How does an antibody grip a surface that mixes exposed backbone, greasy side chains and a good deal of charge? The target here, a bacterial SUF system NifU family Fe-S cluster assembly protein, offers β-strands beside a glutamate-rich helix. A binder has to cover the hydrophobic parts while finding partners for the polar groups it takes away from water. Nothing here has been measured: every structure and every effect on binding comes from a computational prediction.

The target sequence: MELDNINSLYNDILIEHYQRPFNKKIIENYNIKQEGINPSCGDELELYLKINNQKVEDLSFQGKGCSVSIASASIMCYLISTLKEYNIKDIKDLIDNIIDYIKGKIEYENIFNENFRELKQEFQDLLALKDIYKIPVRLKCALLSWITLKEILEELT

The starting antibody Fv: VH: QVQLVQSGAEVKKPGASVKVSCKASGYTFTNYRMHWVRQAPGQRLEWMGWIHSIIDIPRYSQKFQDRVTITRDTSTTTAYMELSSLRSEDTAVYYCALGERKEIRTPFDIWGQGTMVTVSS VL: DIVMTQSPDSLAVSLGERATINCKSSQSVFLDNLQRNLLAWYQQKPGQPPNLLIYWASKRASGVPDRFSGSGSGTDFTLTISSLQAEDVAVYYCHQYVKGVYTFGGGTKVEIK

A model of the two together, with the target as the first chain:
Amino acid sequence: MELDNINSLYNDILIEHYQRPFNKKIIENYNIKQEGINPSCGDELELYLKINNQKVEDLSFQGKGCSVSIASASIMCYLISTLKEYNIKDIKDLIDNIIDYIKGKIEYENIFNENFRELKQEFQDLLALKDIYKIPVRLKCALLSWITLKEILEELT
Amino acid sequence: QVQLVQSGAEVKKPGASVKVSCKASGYTFTNYRMHWVRQAPGQRLEWMGWIHSIIDIPRYSQKFQDRVTITRDTSTTTAYMELSSLRSEDTAVYYCALGERKEIRTPFDIWGQGTMVTVSS
Amino acid sequence: DIVMTQSPDSLAVSLGERATINCKSSQSVFLDNLQRNLLAWYQQKPGQPPNLLIYWASKRASGVPDRFSGSGSGTDFTLTISSLQAEDVAVYYCHQYVKGVYTFGGGTKVEIK
């Protein structure tokens, strides 16, 4: 995997998530699922959510495709799984900012407004997705999981 | 396998309210959005709103949001639609409907038999 | 709101002939991340609830005869009954389920000529 504009630490984060993806499985207690498809890379993804009391209790994925799409889905499941006390409306707002960050529209620090300031230290795996937008084919791979989750949360909020 | 059975026909006066029930059977009432759709005589189908079987927050069509209340009772696997301040234009068959899939965006595979509500002046 | 417009309002077709029903949406019903057109077709007979025929614009629901087919993408969609049968006399509705308010077309009544 060649991410020329990312130092060796950020490459190690992507490799870790690709080789040992977090929650790449079907959680048995899910109550919502949604498919995501990126034909440019042949990426196919399915998200599984357990939502209760307007909070995400669990989030997992299955899928196939390029290493960036798998790593990004793993990063998403890992980070969002730490937000069990957040309302889905707040999670949706955070995801909108994360999508803008991956697209290169805002910097990492600008993801975290006053409602999310404590997450800046915990969400540093997102730095592995820095500058992906400079390679347009990889951008769609990186966004696939995040857009799929956004589309679920849009219908629930 | 899943069946939706609605309460019986109702005749109401203008200004009254009506509450239509929709009981789901043959499935675990855990992962469905129950939709409500009405059809005035000779008119198109009109979506009114939905409630998720688990997430107890309804969504309403803007047209109805001031007069409709959609609720559910998981212990009886029943959803309810209440329409208030009835007018003669509210004379219609009211349907509950759902998609059998757990996908968030799904067509309506399963429909109730319909409940005729007549608002007579 | 996405406005769904059907044409014609009514259609008379001889038994065994082709019936063609059109549906146009005011906005695209294609969801890029799903790679699907979120467009359905329903059949409704008098005194009955609607019955799902087609979803994803072109996928037949379980038990629907092969003579029913859906086509189109984006904003323009067609339901075709390749060889009309007597039991196909009904009103047909298109329906978008892509976002927000789910809306239906005005219906097309199909009759035997």

H: and L: mark the antibody's heavy and light chains, and residues without a prefix belong to the target. Numbering runs sequentially along each chain. Each step mutates the running best and is compared with it.

What does H:K102→H do in CDR-H3? The lysine lies against Y30, hydrogen bonds to its backbone, and pairs backbone to backbone with K33.

The mutant is predicted to bind better and becomes the running best. Histidine keeps the backbone pairing, rests against Y30, N31 and K33, and hydrogen bonds to the backbone of N31. H:E103 also no longer sits close to E35. A compact ring probably fits the start of this strand more snugly than a flexible, charged chain.

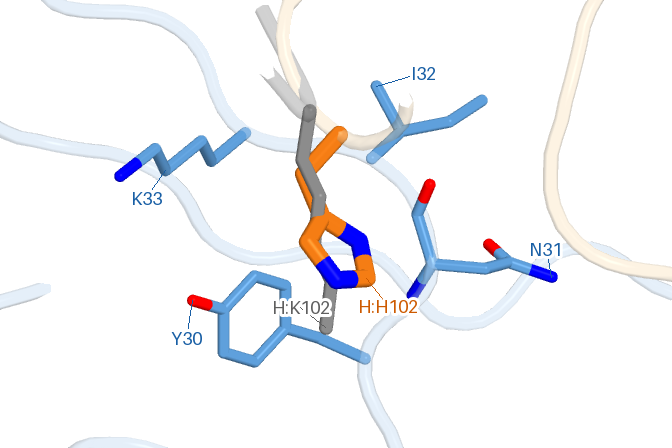
H:K102→H beside Y30, N31, I32 and K33, with the old side chain in gray, the new one in orange and the target's residues in blue. In every panel, a dashed line is a polar contact in that particular model; only those that persist from model to model count as bonds in the text.

How does L:Y102→W fare in CDR-L3? The tyrosine hydrogen bonds to E155 on the helix.

It comes out far behind in the prediction. Tryptophan only grazes E155, and H:E103 loses its contact with K33. The likely cause is that the bulkier ring cannot put a hydrogen bond donor where the tyrosine hydroxyl was.

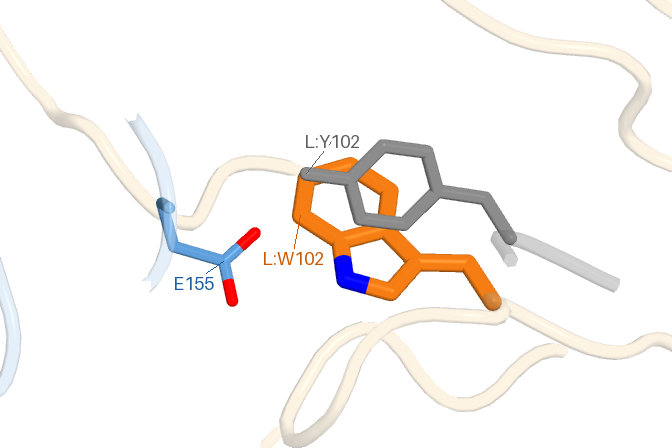
L:Y102→W next to E155.

What about H:R59→V in CDR-H2? In the running best, this arginine just brushes E154, E155 and T157.

The mutation is predicted to be severely damaging, and the model cannot place the antibody with confidence. Such faint contacts hardly explain that, though a positive charge near the acidic end of the helix may help without touching much.

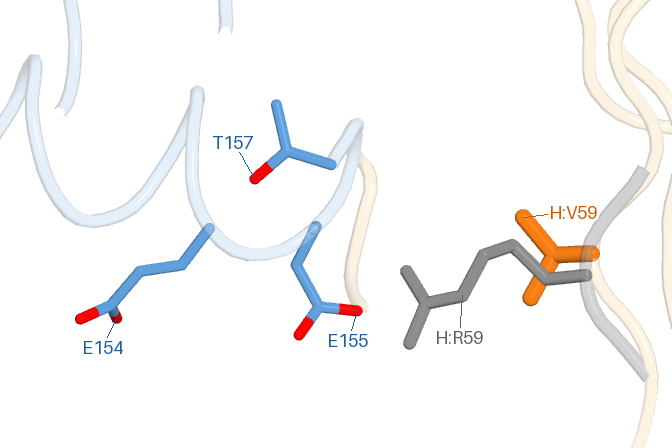
H:R59→V, laid onto the earlier design's pose, with E154, E155 and T157.

What follows from L:L34→G + L:V98→L? The CDR-L1 leucine rests against E35, while the CDR-L3 valine is at the very edge of E155.

Predicted binding is much worse, and no dependable binding geometry emerges. Glycine removes a contacting side chain and may loosen the loop, while the larger leucine may crowd its neighbors. Either could be responsible.

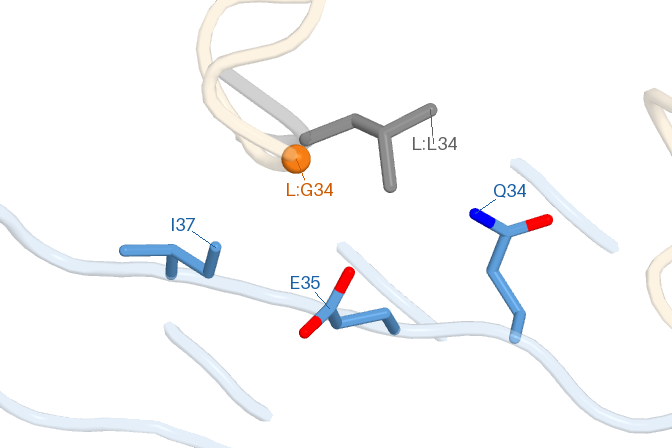
L:L34→G near Q34, E35 and I37.

Where does L:N33→S lead? This CDR-L1 asparagine links strand and helix: its backbone pairs with that of I37, while it leans on I147 and hydrogen bonds to T148.

The serine variant falls far behind in the prediction. It keeps the backbone pairing and finds a hydrogen bond to E151, but loses I147 and T148. Asparagine's longer amide side chain seems to suit this spot, and a hydrogen bond elsewhere apparently does not compensate.

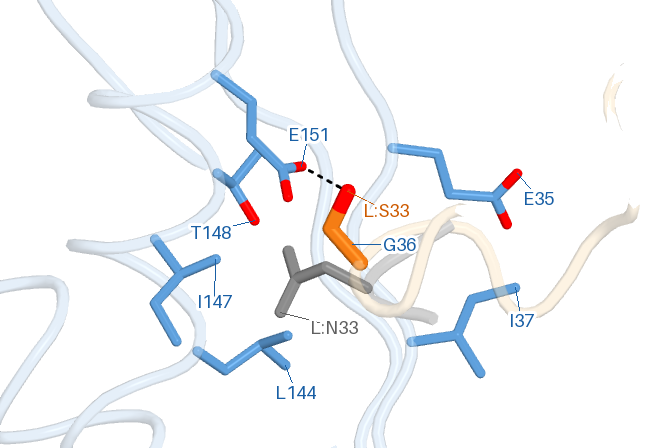
L:N33→S among target residues including I37, I147, T148 and E151.

And L:L31→F + L:N33→D, both in CDR-L1? The leucine lies against E151, and the asparagine has the contacts with I37, I147 and T148 just described.

This pair is predicted to bind far worse, with the antibody's placement left uncertain. Aspartate, like serine, lacks the amide, and it brings a negative charge near E151. That is a plausible cause, but the bulk of phenylalanine could matter too.

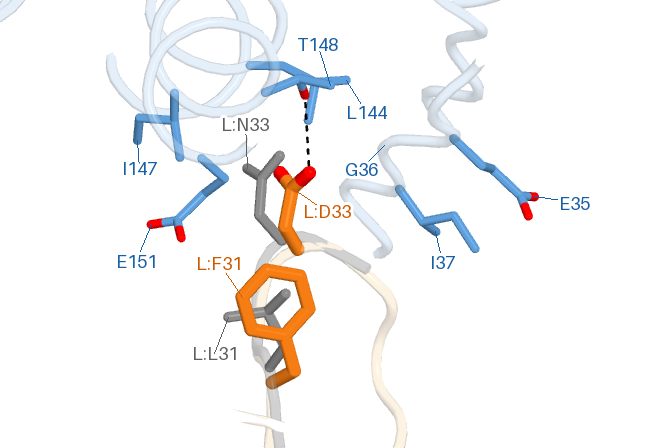
L:L31→F + L:N33→D, with I37, I147, T148 and E151 among the target residues drawn.

What happens with H:R59→Y? The arginine is still in marginal contact with E154, E155 and T157.

The prediction puts this mutant far behind and yields no trustworthy complex. A small aliphatic residue and a large aromatic one have now fared alike here. Both remove the positive charge, which suggests that it matters, although the contacts alone cannot establish this.

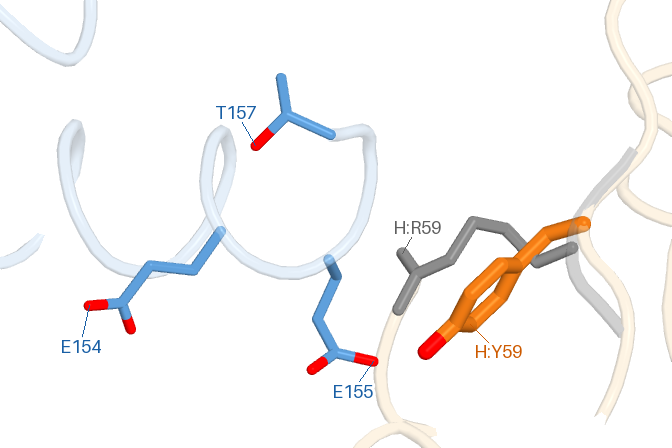
H:R59→Y, laid onto the earlier design's pose, with E154, E155 and T157.

What is the effect of H:H52→Y + H:E103→R? The CDR-H2 histidine scarcely reaches I32. The CDR-H3 glutamate lies against K33 and forms a salt bridge with it, but also sits near the negative E46.

Together they are predicted to be advantageous, and both join the running best. Tyrosine settles against I32 and L156. Arginine reverses the electrostatic compromise, forming a salt bridge with E46 while staying against the positive K33. Elsewhere, H:R33 gains a salt bridge with E155 and a hydrogen bond to its backbone, and H:I54 meets I32, although H:I104 loses L156. Better hydrophobic coverage and the new charge pairing may both help, but this step cannot separate them.

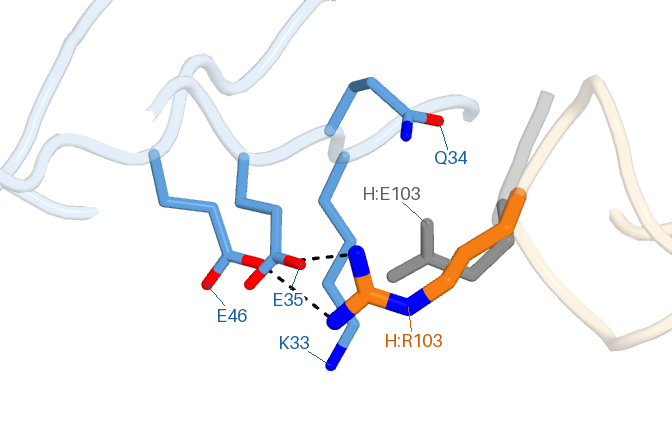
H:E103→R with K33, Q34, E35 and E46.

What does swapping isomers, H:I104→L, do in CDR-H3? The isoleucine sits against I152 and E155.

Leucine comes out ahead in the prediction and is carried forward. It keeps those contacts, adds I32 and L156, and hydrogen bonds through its backbone to Q34. H:D56 now hydrogen bonds to Q54 as H:I57 lets go of it, and L:Y102 closes in on E155. Moving the branch one carbon outward probably lets the side chain fill the hydrophobic patch between strand and helix.

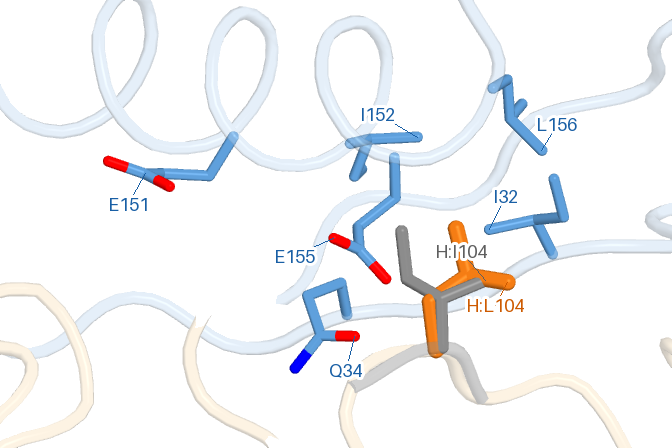
H:I104→L with I32, Q34, E151, I152, E155 and L156.

How do H:R33→H + H:I55→H compare with the running best? The CDR-H1 arginine holds E155 by a salt bridge and a hydrogen bond to its backbone. The CDR-H2 isoleucine lies against Q54 and L156.

The double mutant is predicted to bind much worse. H:H33 has no lasting contact with the target, and H:H55 only skims Q54 and L156. H:I54 and H:D56 lose their hydrogen bonds to Q54, though H:I57 regains contact with it. Histidine presumably lacks arginine's reach and charge and is too polar to stand in for isoleucine, but each mutation's share is unknown.

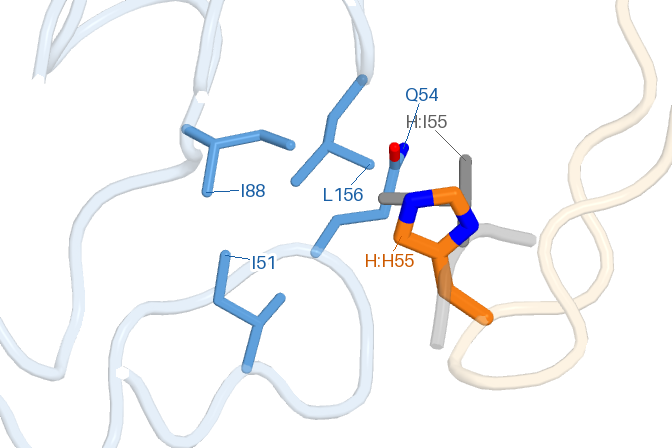
H:I55→H with I51, Q54, I88 and L156.

What comes of H:Y52→K + H:R105→V? The tyrosine covers I32 and L156 and hydrogen bonds to the backbone of N31. The CDR-H3 arginine forms salt bridges with E151, E154 and E155 and hydrogen bonds to the backbone of E151.

The combination is predicted to be heavily damaging, and the model settles on no reliable arrangement. It puts a charge on a hydrophobic patch and a hydrophobic group by an acidic one, and either mismatch might be enough.

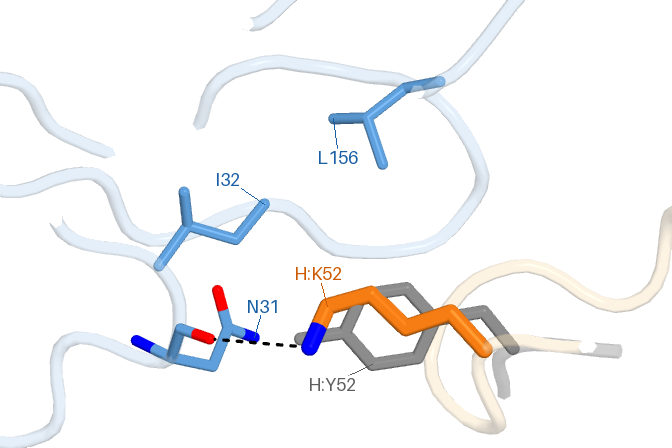
H:Y52→K with N31, I32 and L156.

What about H:T30→I + H:L104→N? The CDR-H1 threonine makes only glancing contact with N31, while the leucine sits among I32, I152, E155 and L156.

This variant lands far behind in the prediction. H:I30 finds no consistent partner. H:N104 hydrogen bonds to the backbone of I152 and still touches E155, but gives up I32, L156 and the bond to Q34. H:R33 releases E155, and H:W50 shifts from L156 to E155. A polar amide in the hydrophobic patch is the likelier cause, though it is not tested alone.

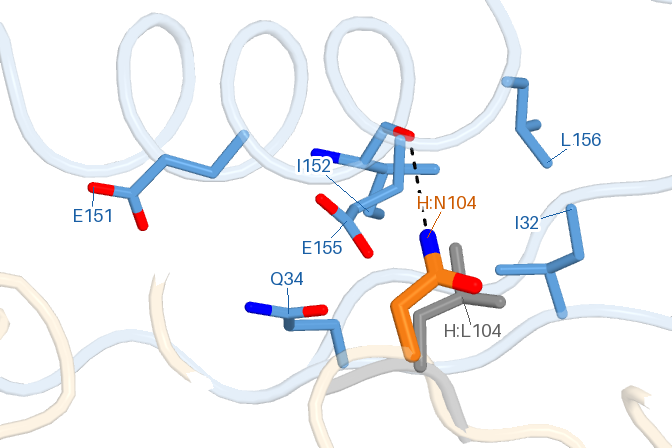
H:L104→N with I32, Q34, E151, I152, E155 and L156.

How does L:Q35→M play out in CDR-L1? The glutamine rests against I37 and P39.

Methionine is predicted to bind worse. It touches the same residues, so the contacts offer no explanation.

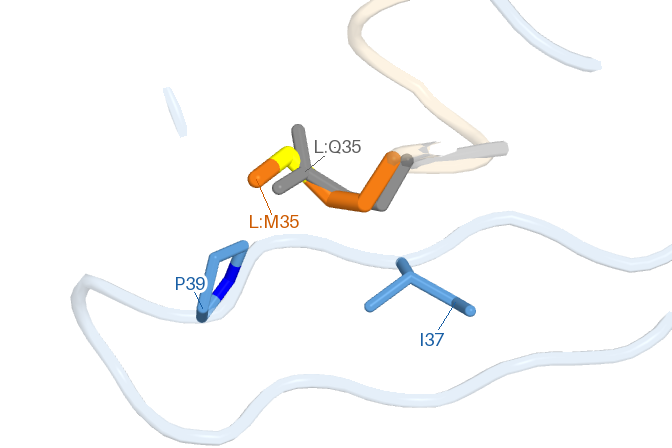
L:Q35→M beside I37 and P39.

What does L:G100→L do in CDR-L3? The glycine has only a faint contact with E155.

The mutant comes out far behind in the prediction. Leucine presses against E155, while H:R33 loses its salt bridge and hydrogen bond there and H:I54 loses I32. H:R59 picks up the backbone of E155 and H:I57 touches Q54, apparently without making up the loss. The added bulk probably disturbs the polar network around this glutamate.

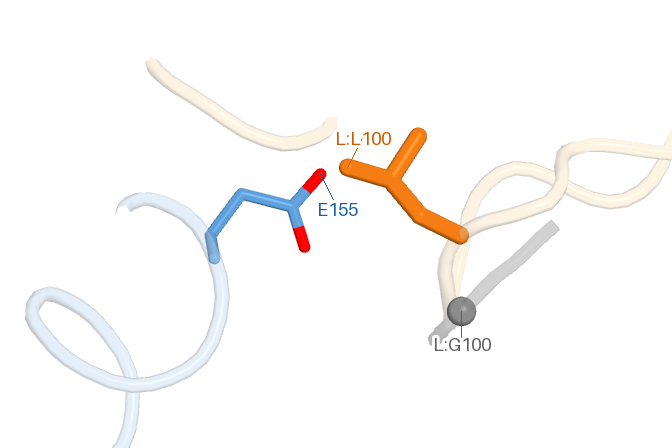
L:G100→L next to E155.

The best design overall carries H:H52→Y + H:K102→H + H:E103→R + H:I104→L, with the light chain unchanged. It is predicted to bind far better than the starting antibody, and its interface is modelled with confidence.

Its sequence: VH: QVQLVQSGAEVKKPGASVKVSCKASGYTFTNYRMHWVRQAPGQRLEWMGWIYSIIDIPRYSQKFQDRVTITRDTSTTTAYMELSSLRSEDTAVYYCALGERHRLRTPFDIWGQGTMVTVSS VL: DIVMTQSPDSLAVSLGERATINCKSSQSVFLDNLQRNLLAWYQQKPGQPPNLLIYWASKRASGVPDRFSGSGSGTDFTLTISSLQAEDVAVYYCHQYVKGVYTFGGGTKVEIK

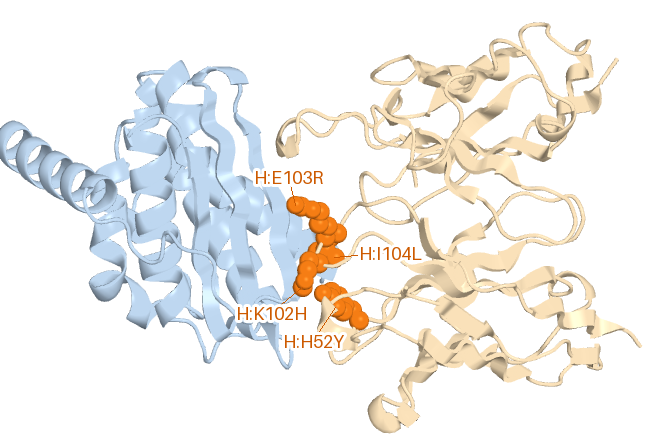
The whole final complex, with the target in pale blue, the binder in pale orange and the side chains that differ from the start as orange spheres.

So what does this target want? On the hydrophobic patch of I32, I152 and L156, the predictions favor well-fitted side chains: leucine at H:104, with tyrosine at H:52 and isoleucine at H:55 alongside. Along the strands, they favor backbone pairing with K33 and I37, supplied by histidine at H:102 and asparagine at L:33, the latter also reaching I147 and T148. Around the acidic helix, the favored design has arginines at H:33, H:59 and H:105 and a tyrosine at L:102, while arginine at H:103 pairs with E46. The support is most direct for H:59, H:102, H:104, L:33 and L:102, each of which is varied alone.

The predictions argue against removing positive charge near the helix, putting polar groups on the hydrophobic patch, and adding bulk beside E155. They also favor keeping glutamine at L:35 and glycine at L:100, so a residue with modest contacts should not be assumed free to change.